# Editing a minibinder against a PhzF family protein

A glutamate beside a run of hydrophobic loop residues distinguished the site studied here, on a phenazine biosynthesis PhzF family protein from Lactobacillales. All structures and binding effects were computed, and none was tested experimentally.

Target sequence: MNTLYEVSSFTVAGEGGNLAGVKLLKEDENLSTNEMQVIAKALNYSETAFVKPLNKGEFQLRYFTPLAEVPLCGHATIAAFSLMSQLNQLAMGNYIMHTKAGRLSISVLAEATIFMEQSLPIFYDEKPDRGLIAHSLGIETSDIPSDYPIEIVSTGLKDLIIPVKNTTILQNLKPNMNKIREISDQLDIIGYHVFALDDENQHLIHCRNFAPLVGIDEEYATGTSNGALACYLFKHDTLQGNVEYTFSQGRQSIQQKGKVLVELKATGAKIEQVFVGGQAVVKRALDNL

Starting minibinder, 83 residues: MAEPFKGMSREEKLEEGKKAFLRTLYSAQKSGSEFLDAFAESFVEFAIDAGFTPDEIEEILESLKDKGPEFVALMKEHLKKYR

Structure prediction before any mutation:
């Protein structure tokens, strides 16, 4: 009966994450572009996904902000497929989505977990001054472990990967957004992705993401940045291939926190594929509101 | 097709266009570099449909060239279709 939902993607124990609208269309249902845009404007989420089944195992997805169509949106994709899985409309397996950005593969796993493939890693040679980076974050150079480099990495999004010694340092960062913006511009990166290893759980990484250059001071769930971080950790012998890892991103407040899952498919030291994903929580049906 | 900037001054309209550019750039980069062209085309189409002239779009692109030079170059290429 319900076809319109509020869904939060990259949730942590059913809370936090990034909100999206999801409209489920029937196989024979046709909404015009204008009709979709009107719905998205009325809902006023950052993005609303319109999902239409095509052939068996294939879907058309279109994404709208309140103002315009966009060709692809990661968190709205997680929302749509996780919702369909939770409604028992999808079995576990691999699916194809057709978008204005092209044809993409989606994996539906246990517990309505959705995985999307990312680009293979690119590691860059720039070696920014550790003291400069530390000062931009309001910490001392000694708070950055000496056995991990500060490094630019991309699996689609160029980030500066910055280690800190522990989660206490991570949570107590005092980022200078003007300085981070300046350094990000100089290095031709999107922003900082700062991490600490969990004290006890080897499969849990904590992180914070600062992208003031693109108008987002702190993001609480960034699939592409955590794909890059996973590749960095693999390169430095901290993360194993073919094992799922959890990246807890953001502040201590659950409303400023997200959970990103990453698995690298690797053979020896070679990364073959990068998968990022997450779960979503259906917040409410919107059909009667 | 929508008129999202109805009632705005030219300066307000250009500022909203710059914000839309930065949001689109971030979304494109989060999605992956292989989708950059699709996002560039989508932005130019949005801006034309929203009532920006090609000259106004060029002005926005030049003001933000340093933020994403490849993205700007792709947008300028797509913009040629509307001149």
């Amino acid at each position: 009966m319900n076809t319109l939902y509020e869904v939060s993607s990259f949730t942590v124990a059913g809370e936090g994450g990034n909100l999206a609208g999801v409209k489920l269309l029937k196989e024979d249902e046709n909404l015009s572009t204008n009709e979709m845009q009107v719905i998205a404007k009325a809902l006023n989420y950052s993005e609303t996904a319109f999902v239409k089944p095509l052939n068996k195992g294939e879907f058309q997805l279109r994404y709208f902000t309140p103002l315009a169509e966009v060709p692809l949106c990661g968190h709205a994709t997680i929302a749509a497929f996780s919702l369909m899985s939770q409604l028992n409309q999808l079995a576990m397996g691999n699916y194809i989505m057709h978008t204005k950005a092209g044809r993409l593969s989606i994996s539906v796993l246990a517990e309505a977990t959705i995985f999307m493939e990312q680009s293979l890693p690119i590691f860059y040679d720039e070696k920014p001054d550790r003291g400069l980076i530390a000062h931009s974050l309001g910490i001392e150079t000694s708070d950055i472990p000496s056995d991990y480099p500060i490094e630019i990495v991309s699996t689609g999004l160029k980030d500066l990967i910055i280690p800190v010694k522990n989660t206490t340092i991570l949570q107590n960062l005092k980022p200078n957004m003007n300085k981070i913006r300046e350094i990000s511009d100089q290095l031709d990166i999107i922003g900082y992705h700062v991490f600490a290893l969990d004290d006890e759980n080897q499969h849990l990484i904590h992180c914070r993401n600062f992208a003031p250059l693109v108008g987002i001071d702190e993001e609480y769930a960034t699939g592409t940045s955590n794909g890059a971080l996973a590749c960095y950790l693999f390169k430095h012998d901290t993360l194993q291939g073919n094992v799922e890892y959890t990246f807890s991103q953001g502040r201590q407040s659950i409303q400023q926190k997200g959970k990103v899952l990453v698995e690298l498919k690797a053979t020896g030291a070679k990364i073959e594929q990068v998968f990022v994903g997450g779960q979503a929580v259906v917040k409410r049906a919107l059909d009667n509101l | 097709m929508a008129e999202p900037f109805k009632g705005m001054s030219r300066e307000e309209k250009l500022e909203e266009g710059k914000k839309a550019f930065l949001r689109t750039l971030y979304s494109a980069q989060k999605s992956g570099s292989e989708f950059l062209d699709a996002f560039a085309e989508s932005f130019v189409e949005f801006a034309i449909d929203a009532g920006f002239t090609p000259d106004e779009i060029e002005e926005i692109l030049e003001s933000l060239k340093d933020k994403g030079p490849e993205f700007v170059a792709l947008m300028k290429e797509h913009l040629k279709k509307y001149r």

The starting design had no reliably predicted position on the target. Each mutant was compared with the parent, meaning the best design up to that point.

## Tyr26Phe + Gln29Glu + Glu34Arg + Ala38Gly

According to the structural model, Tyr26Phe + Gln29Glu + Glu34Arg + Ala38Gly decreased binding. The binder's first helix lost a hydroxyl and gained an acid, while its second took a charge reversal and a flexible glycine. Neither design docked convincingly, so contacts could not explain the loss, and the edits were dropped.

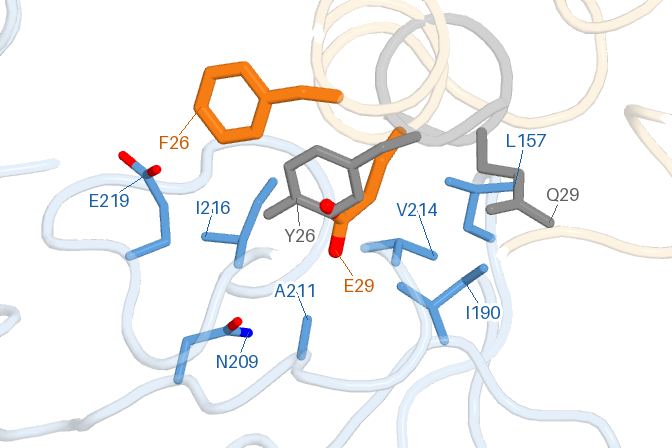
Tyr26Phe and Gln29Glu, with old side chains in gray, new ones in orange, and target residues including Ile190, Val214 and Glu219 in blue. In every panel, a dashed line is a polar contact in that particular model; the discussion ignores those that don't recur across predictions.

## Lys30Ser

Against the parent, Lys30Ser likely tied on binding. Replacing a long, positive side chain in helix 1 with a small polar one left the binder's placement uncertain. Lys30 was retained.

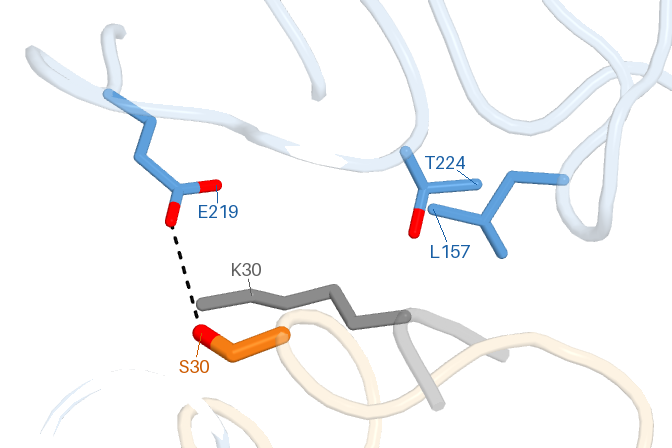
Lys30Ser beside target Leu157, Glu219 and Thr224.

## Phe46Val

The reading for Phe46Val was probably no real difference in predicted affinity. This helix 2 edit exchanged an aromatic ring for a small branched group, with no dependable pose before or after. The parent was unchanged.

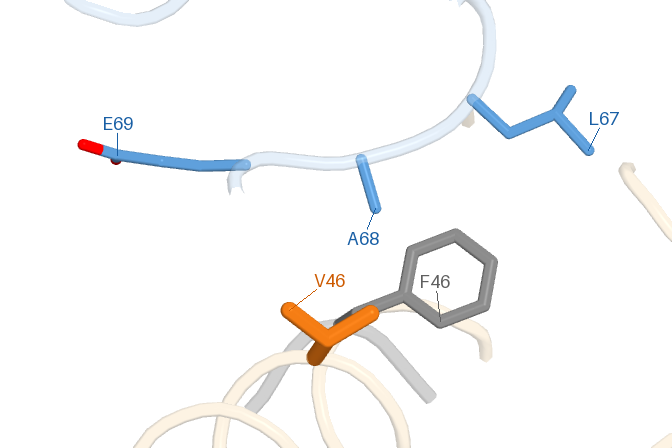
Phe46Val near target Leu67, Ala68 and Glu69.

## Gln29Leu

With Gln29Leu, predicted binding improved greatly. The binder now adopted a well-defined pose, in which Leu29 of helix 1 rested against target Ile190. Leucine is similar in size to glutamine but has no amide to strip of water, which probably suited this hydrophobic surface. The mutant became the parent.

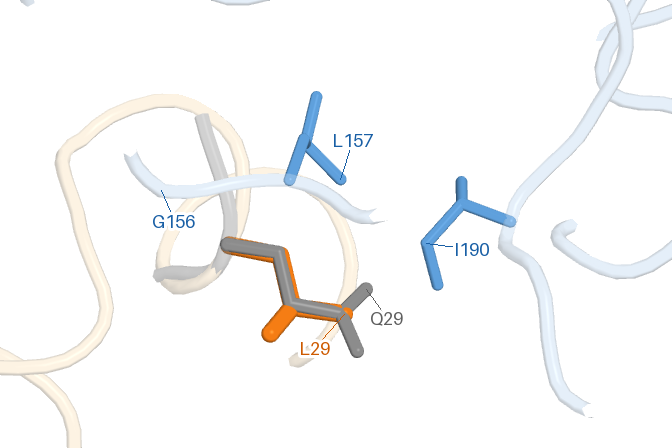
Gln29Leu with target Gly156, Leu157 and Ile190.

## Tyr26Ala

When the binder took on Tyr26Ala, its modeled engagement was impaired. From helix 1, tyrosine had lain against target Ile190, Val214, Ile216 and Glu219, hydrogen-bonding to the glutamate. Alanine reached only Val214. The lost ring packing and hydrogen bond may both have mattered, and Tyr26 was kept.

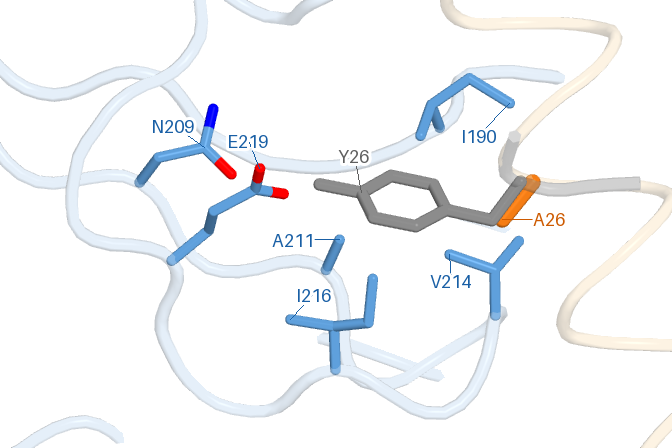
Tyr26Ala among target Ile190, Val214, Ile216 and Glu219.

## Phe35Leu

According to the model, Phe35Leu decreased binding sharply. The helix 2 phenylalanine had nestled among target Leu72, Ala101 and Leu104, whereas the mutant could not be placed reliably. Since leucine is also hydrophobic, the ring's size or flat shape appeared important. The edit was discarded.

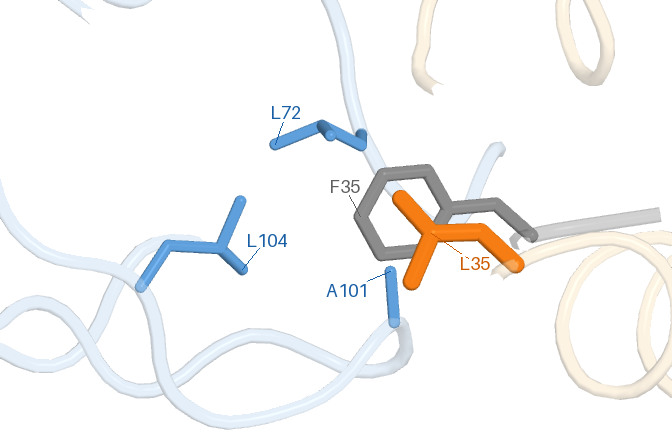
Phe35Leu with target Leu72, Ala101 and Leu104.

## Ser31Glu

Against the parent, Ser31Glu was predicted to win on binding. Serine, in helix 1, had contacted target Leu72. Glutamate kept that contact, added Cys73 and hydrogen-bonded to the backbone of Gly74, probably because its longer side chain brought an acceptor within reach of the backbone NH. Binder Glu34 also gained a hydrogen bond to target Ser119. The edit was carried forward.

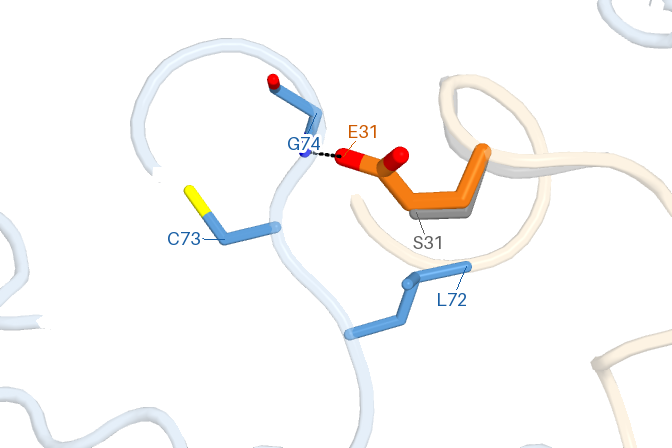
Ser31Glu beside target Leu72, Cys73 and Gly74.

## Ala20Phe

The estimate for Ala20Phe was essentially unchanged affinity. Alanine in helix 1 had made no persistent contact, while phenylalanine reached target Leu67. That added packing brought no evident benefit, and the parent stood.

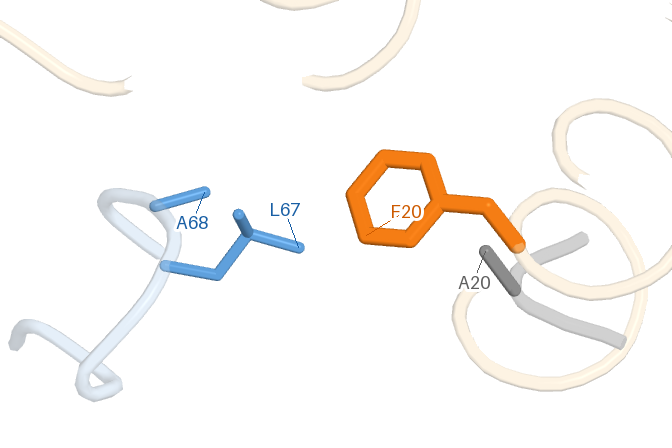
Ala20Phe near target Leu67 and Ala68.

## Leu29Phe + Glu34Asn + Ala38Asp + Phe46Asp

With Leu29Phe + Glu34Asn + Ala38Asp + Phe46Asp, computed binding weakened greatly. In the parent, Leu29 had met target Ile190, and Glu34 had hydrogen-bonded to target Ser119. Ala38 had faced target Pro71 and Ala101, and Phe46 had covered target Leu67 and Ala68. The mutant lacked a defined pose. Placing aspartates against nonpolar surfaces was a plausible cause, but no edit was isolated, and none was kept.

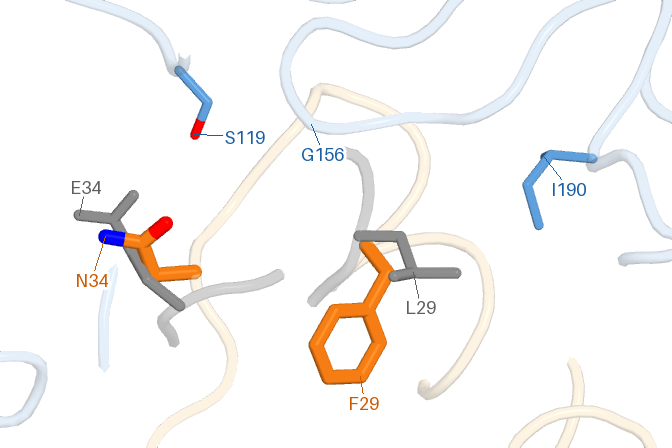
Leu29Phe and Glu34Asn laid onto the parent's pose, with target Ser119, Gly156 and Ile190.

## Leu22Phe + Arg23Asn + Tyr26Leu + Glu31Pro

Once the binder carried Leu22Phe + Arg23Asn + Tyr26Leu + Glu31Pro, its engagement was expected to be severely impaired. Its Leu22 and Arg23 had lacked stable contacts, but Tyr26 and Glu31 had supplied packing and hydrogen bonds to target Glu219 and Gly74, respectively. Their replacements could not form those bonds, and proline may have distorted helix 1. No credible pose remained, and the set was rejected with the individual effects unresolved.

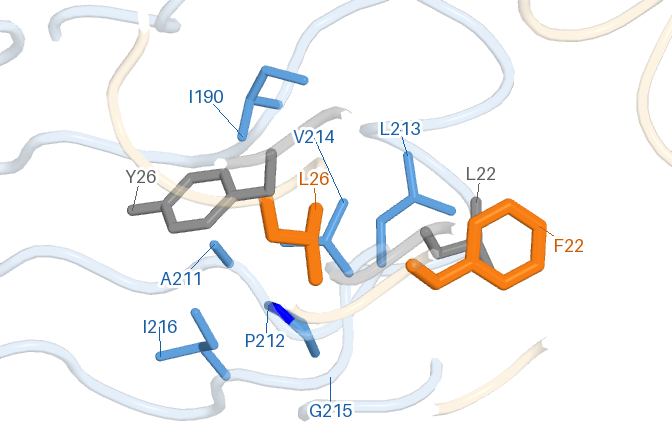
Tyr26Leu and Leu22Phe laid onto the parent's pose, near target Ile190, Val214 and Ile216.

## Met1Gln + Phe35Leu + Lys67Tyr

The model indicated that Met1Gln + Phe35Leu + Lys67Tyr greatly decreased binding. The binder's terminal Met1 had grazed target Gln37, and Lys67 in helix 3 had formed a salt bridge with target Asp185. Docking became unreliable. Removing the ring from beside target Leu72, Ala101 and Leu104 might have sufficed, as Phe35Leu alone had done similar damage. The parent was retained.

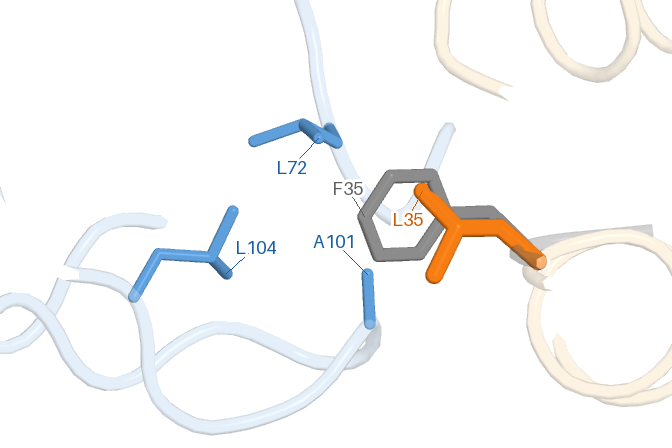
Phe35Leu facing target Leu72, Ala101 and Leu104.

## Ser42Ala

Compared with the parent, Ser42Ala likely tied on binding. Both side chains leaned on target Pro71 from helix 2, suggesting that the hydroxyl contributed little. Serine stayed.

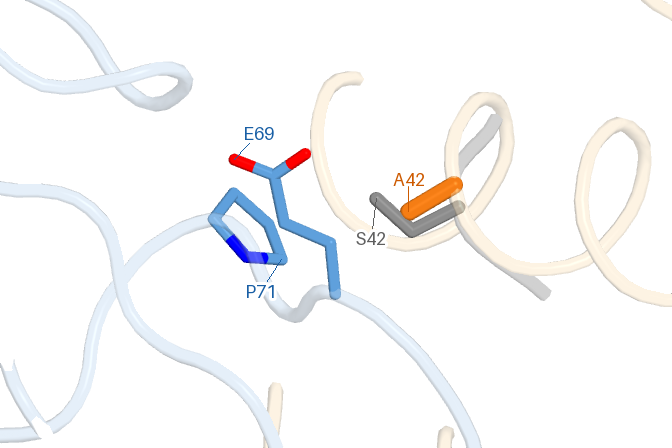
Ser42Ala beside target Glu69 and Pro71.

## Tyr26Phe + Leu29Ile + Phe39Leu + Ser42Asp

The prediction for Tyr26Phe + Leu29Ile + Phe39Leu + Ser42Asp was a large loss in affinity. Helix 1 lost the hydroxyl bonded to target Glu219 and presented a differently branched side chain to target Ile190. Helix 2 lost a ring that had covered target Pro71 and Leu72, and gained a charge beside that proline. Any of these could have contributed to the loss of a settled pose. All were dropped.

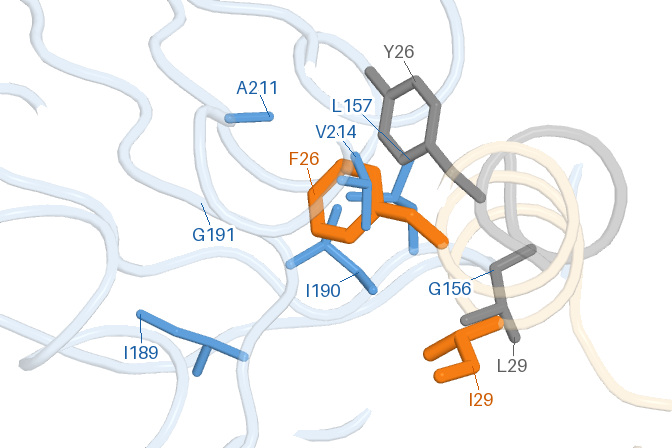
Tyr26Phe and Leu29Ile laid onto the parent's pose, with target Leu157, Ile190 and Val214.

## Ala2Leu + Ala20Phe + Leu25Trp + Glu34Gln

With Ala2Leu + Ala20Phe + Leu25Trp + Glu34Gln, modeled binding improved. Binder positions 2, 20 and 25 had made no lasting contact. Now Leu2, in the opening loop, brushed target Leu67, Phe20 packed against it, and Trp25 in helix 1 reached target Ile190. Gln34 preserved the hydrogen bond to target Ser119, and Leu29 gained contact with target Leu157. Broader hydrophobic coverage probably helped, though no single edit could be credited and Ala20Phe alone had tied. This mutant became the parent.

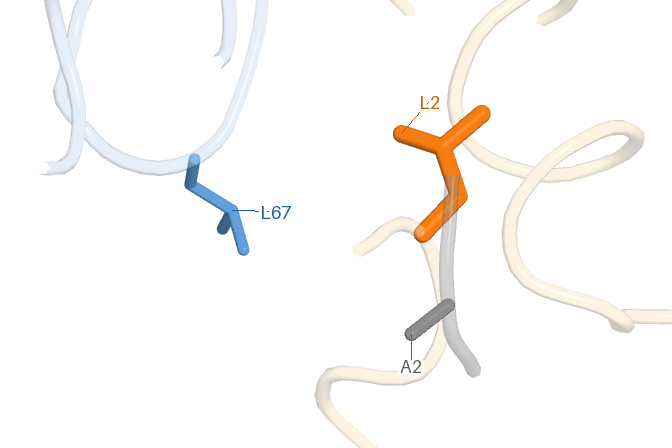
Ala2Leu near target Leu67, with the old binder laid onto the new pose.

## Ser42Ala in the updated parent

When this parent took on Ser42Ala, its predicted engagement was preserved. Serine had only skimmed target Glu69 and Pro71, while alanine sat against Pro71. The small side chains again seemed interchangeable, and the edit was not adopted.

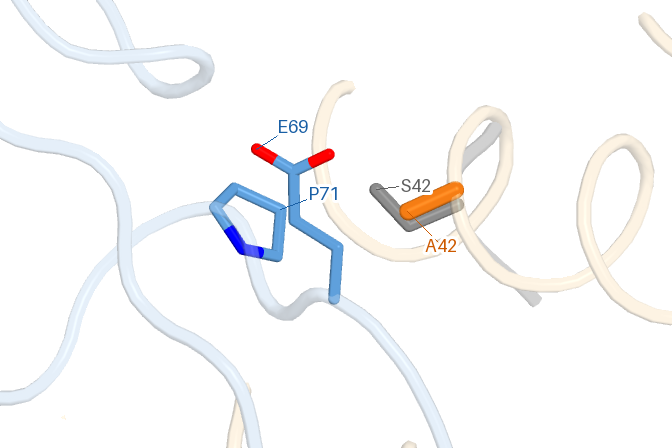
Ser42Ala with target Glu69 and Pro71.

## Gly51Glu + Asp66Glu + Lys76Glu

According to the structural model, Gly51Glu + Asp66Glu + Lys76Glu increased binding. These positions, in a loop, helix 3 and helix 4 respectively, had no consistent target contact before or after. Elsewhere, binder Leu22 gained packing against target Val214, and binder Lys30 exchanged a backbone hydrogen bond to target Thr224 for packing against it. The binder became more negative, but the contacts did not clearly explain the gain. The edits were kept.

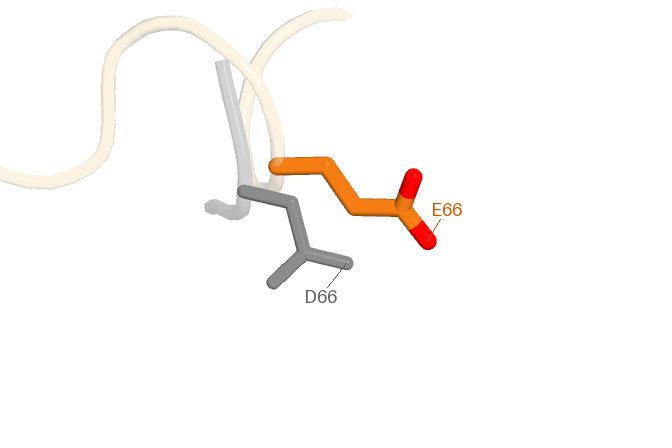
Asp66Glu, with no target residue close enough to be drawn.

## The final design and the target's preferences

That last mutant was the best overall, with a confidently modeled interface and far better predicted binding than the start. It carried Ala2Leu + Ala20Phe + Leu25Trp + Gln29Leu + Ser31Glu + Glu34Gln + Gly51Glu + Asp66Glu + Lys76Glu.

Final sequence: MLEPFKGMSREEKLEEGKKFFLRTWYSALKEGSQFLDAFAESFVEFAIDAEFTPDEIEEILESLKEKGPEFVALMEEHLKKYR

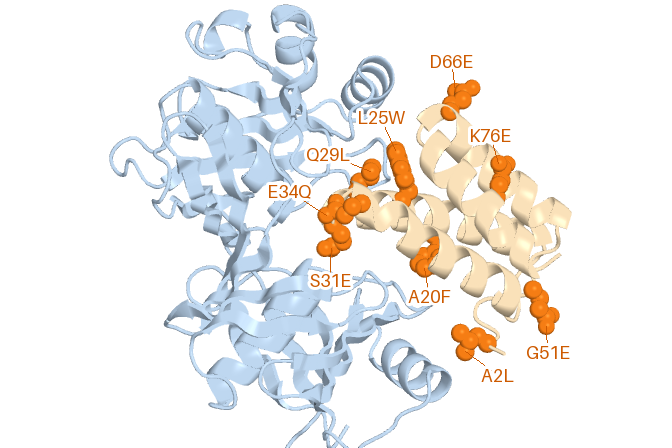
The final complex, with the target pale blue, the binder pale orange and side chains that differ from the start as orange spheres.

On binder helix 1, the predictions favored leucine at 29 against target Leu157 and Ile190, tyrosine at 26 spanning the hydrophobic patch to target Glu219, and glutamate at 31 reaching the backbone of target Gly74. On helix 2, they favored phenylalanine at 35 against target Leu72, Ala101 and Leu104. Single edits supported each of these choices.

Support was less direct for the binder's aromatics at 20, 25, 39 and 46, alanine at 38, lysine at 67 and added surface glutamates, while position 42 accepted serine or alanine. The predictions disfavored shrinking Tyr26 or Phe35 and, judging only from combined edits, proline at 31 or aspartates facing the target's nonpolar surface around Leu67 and Pro71.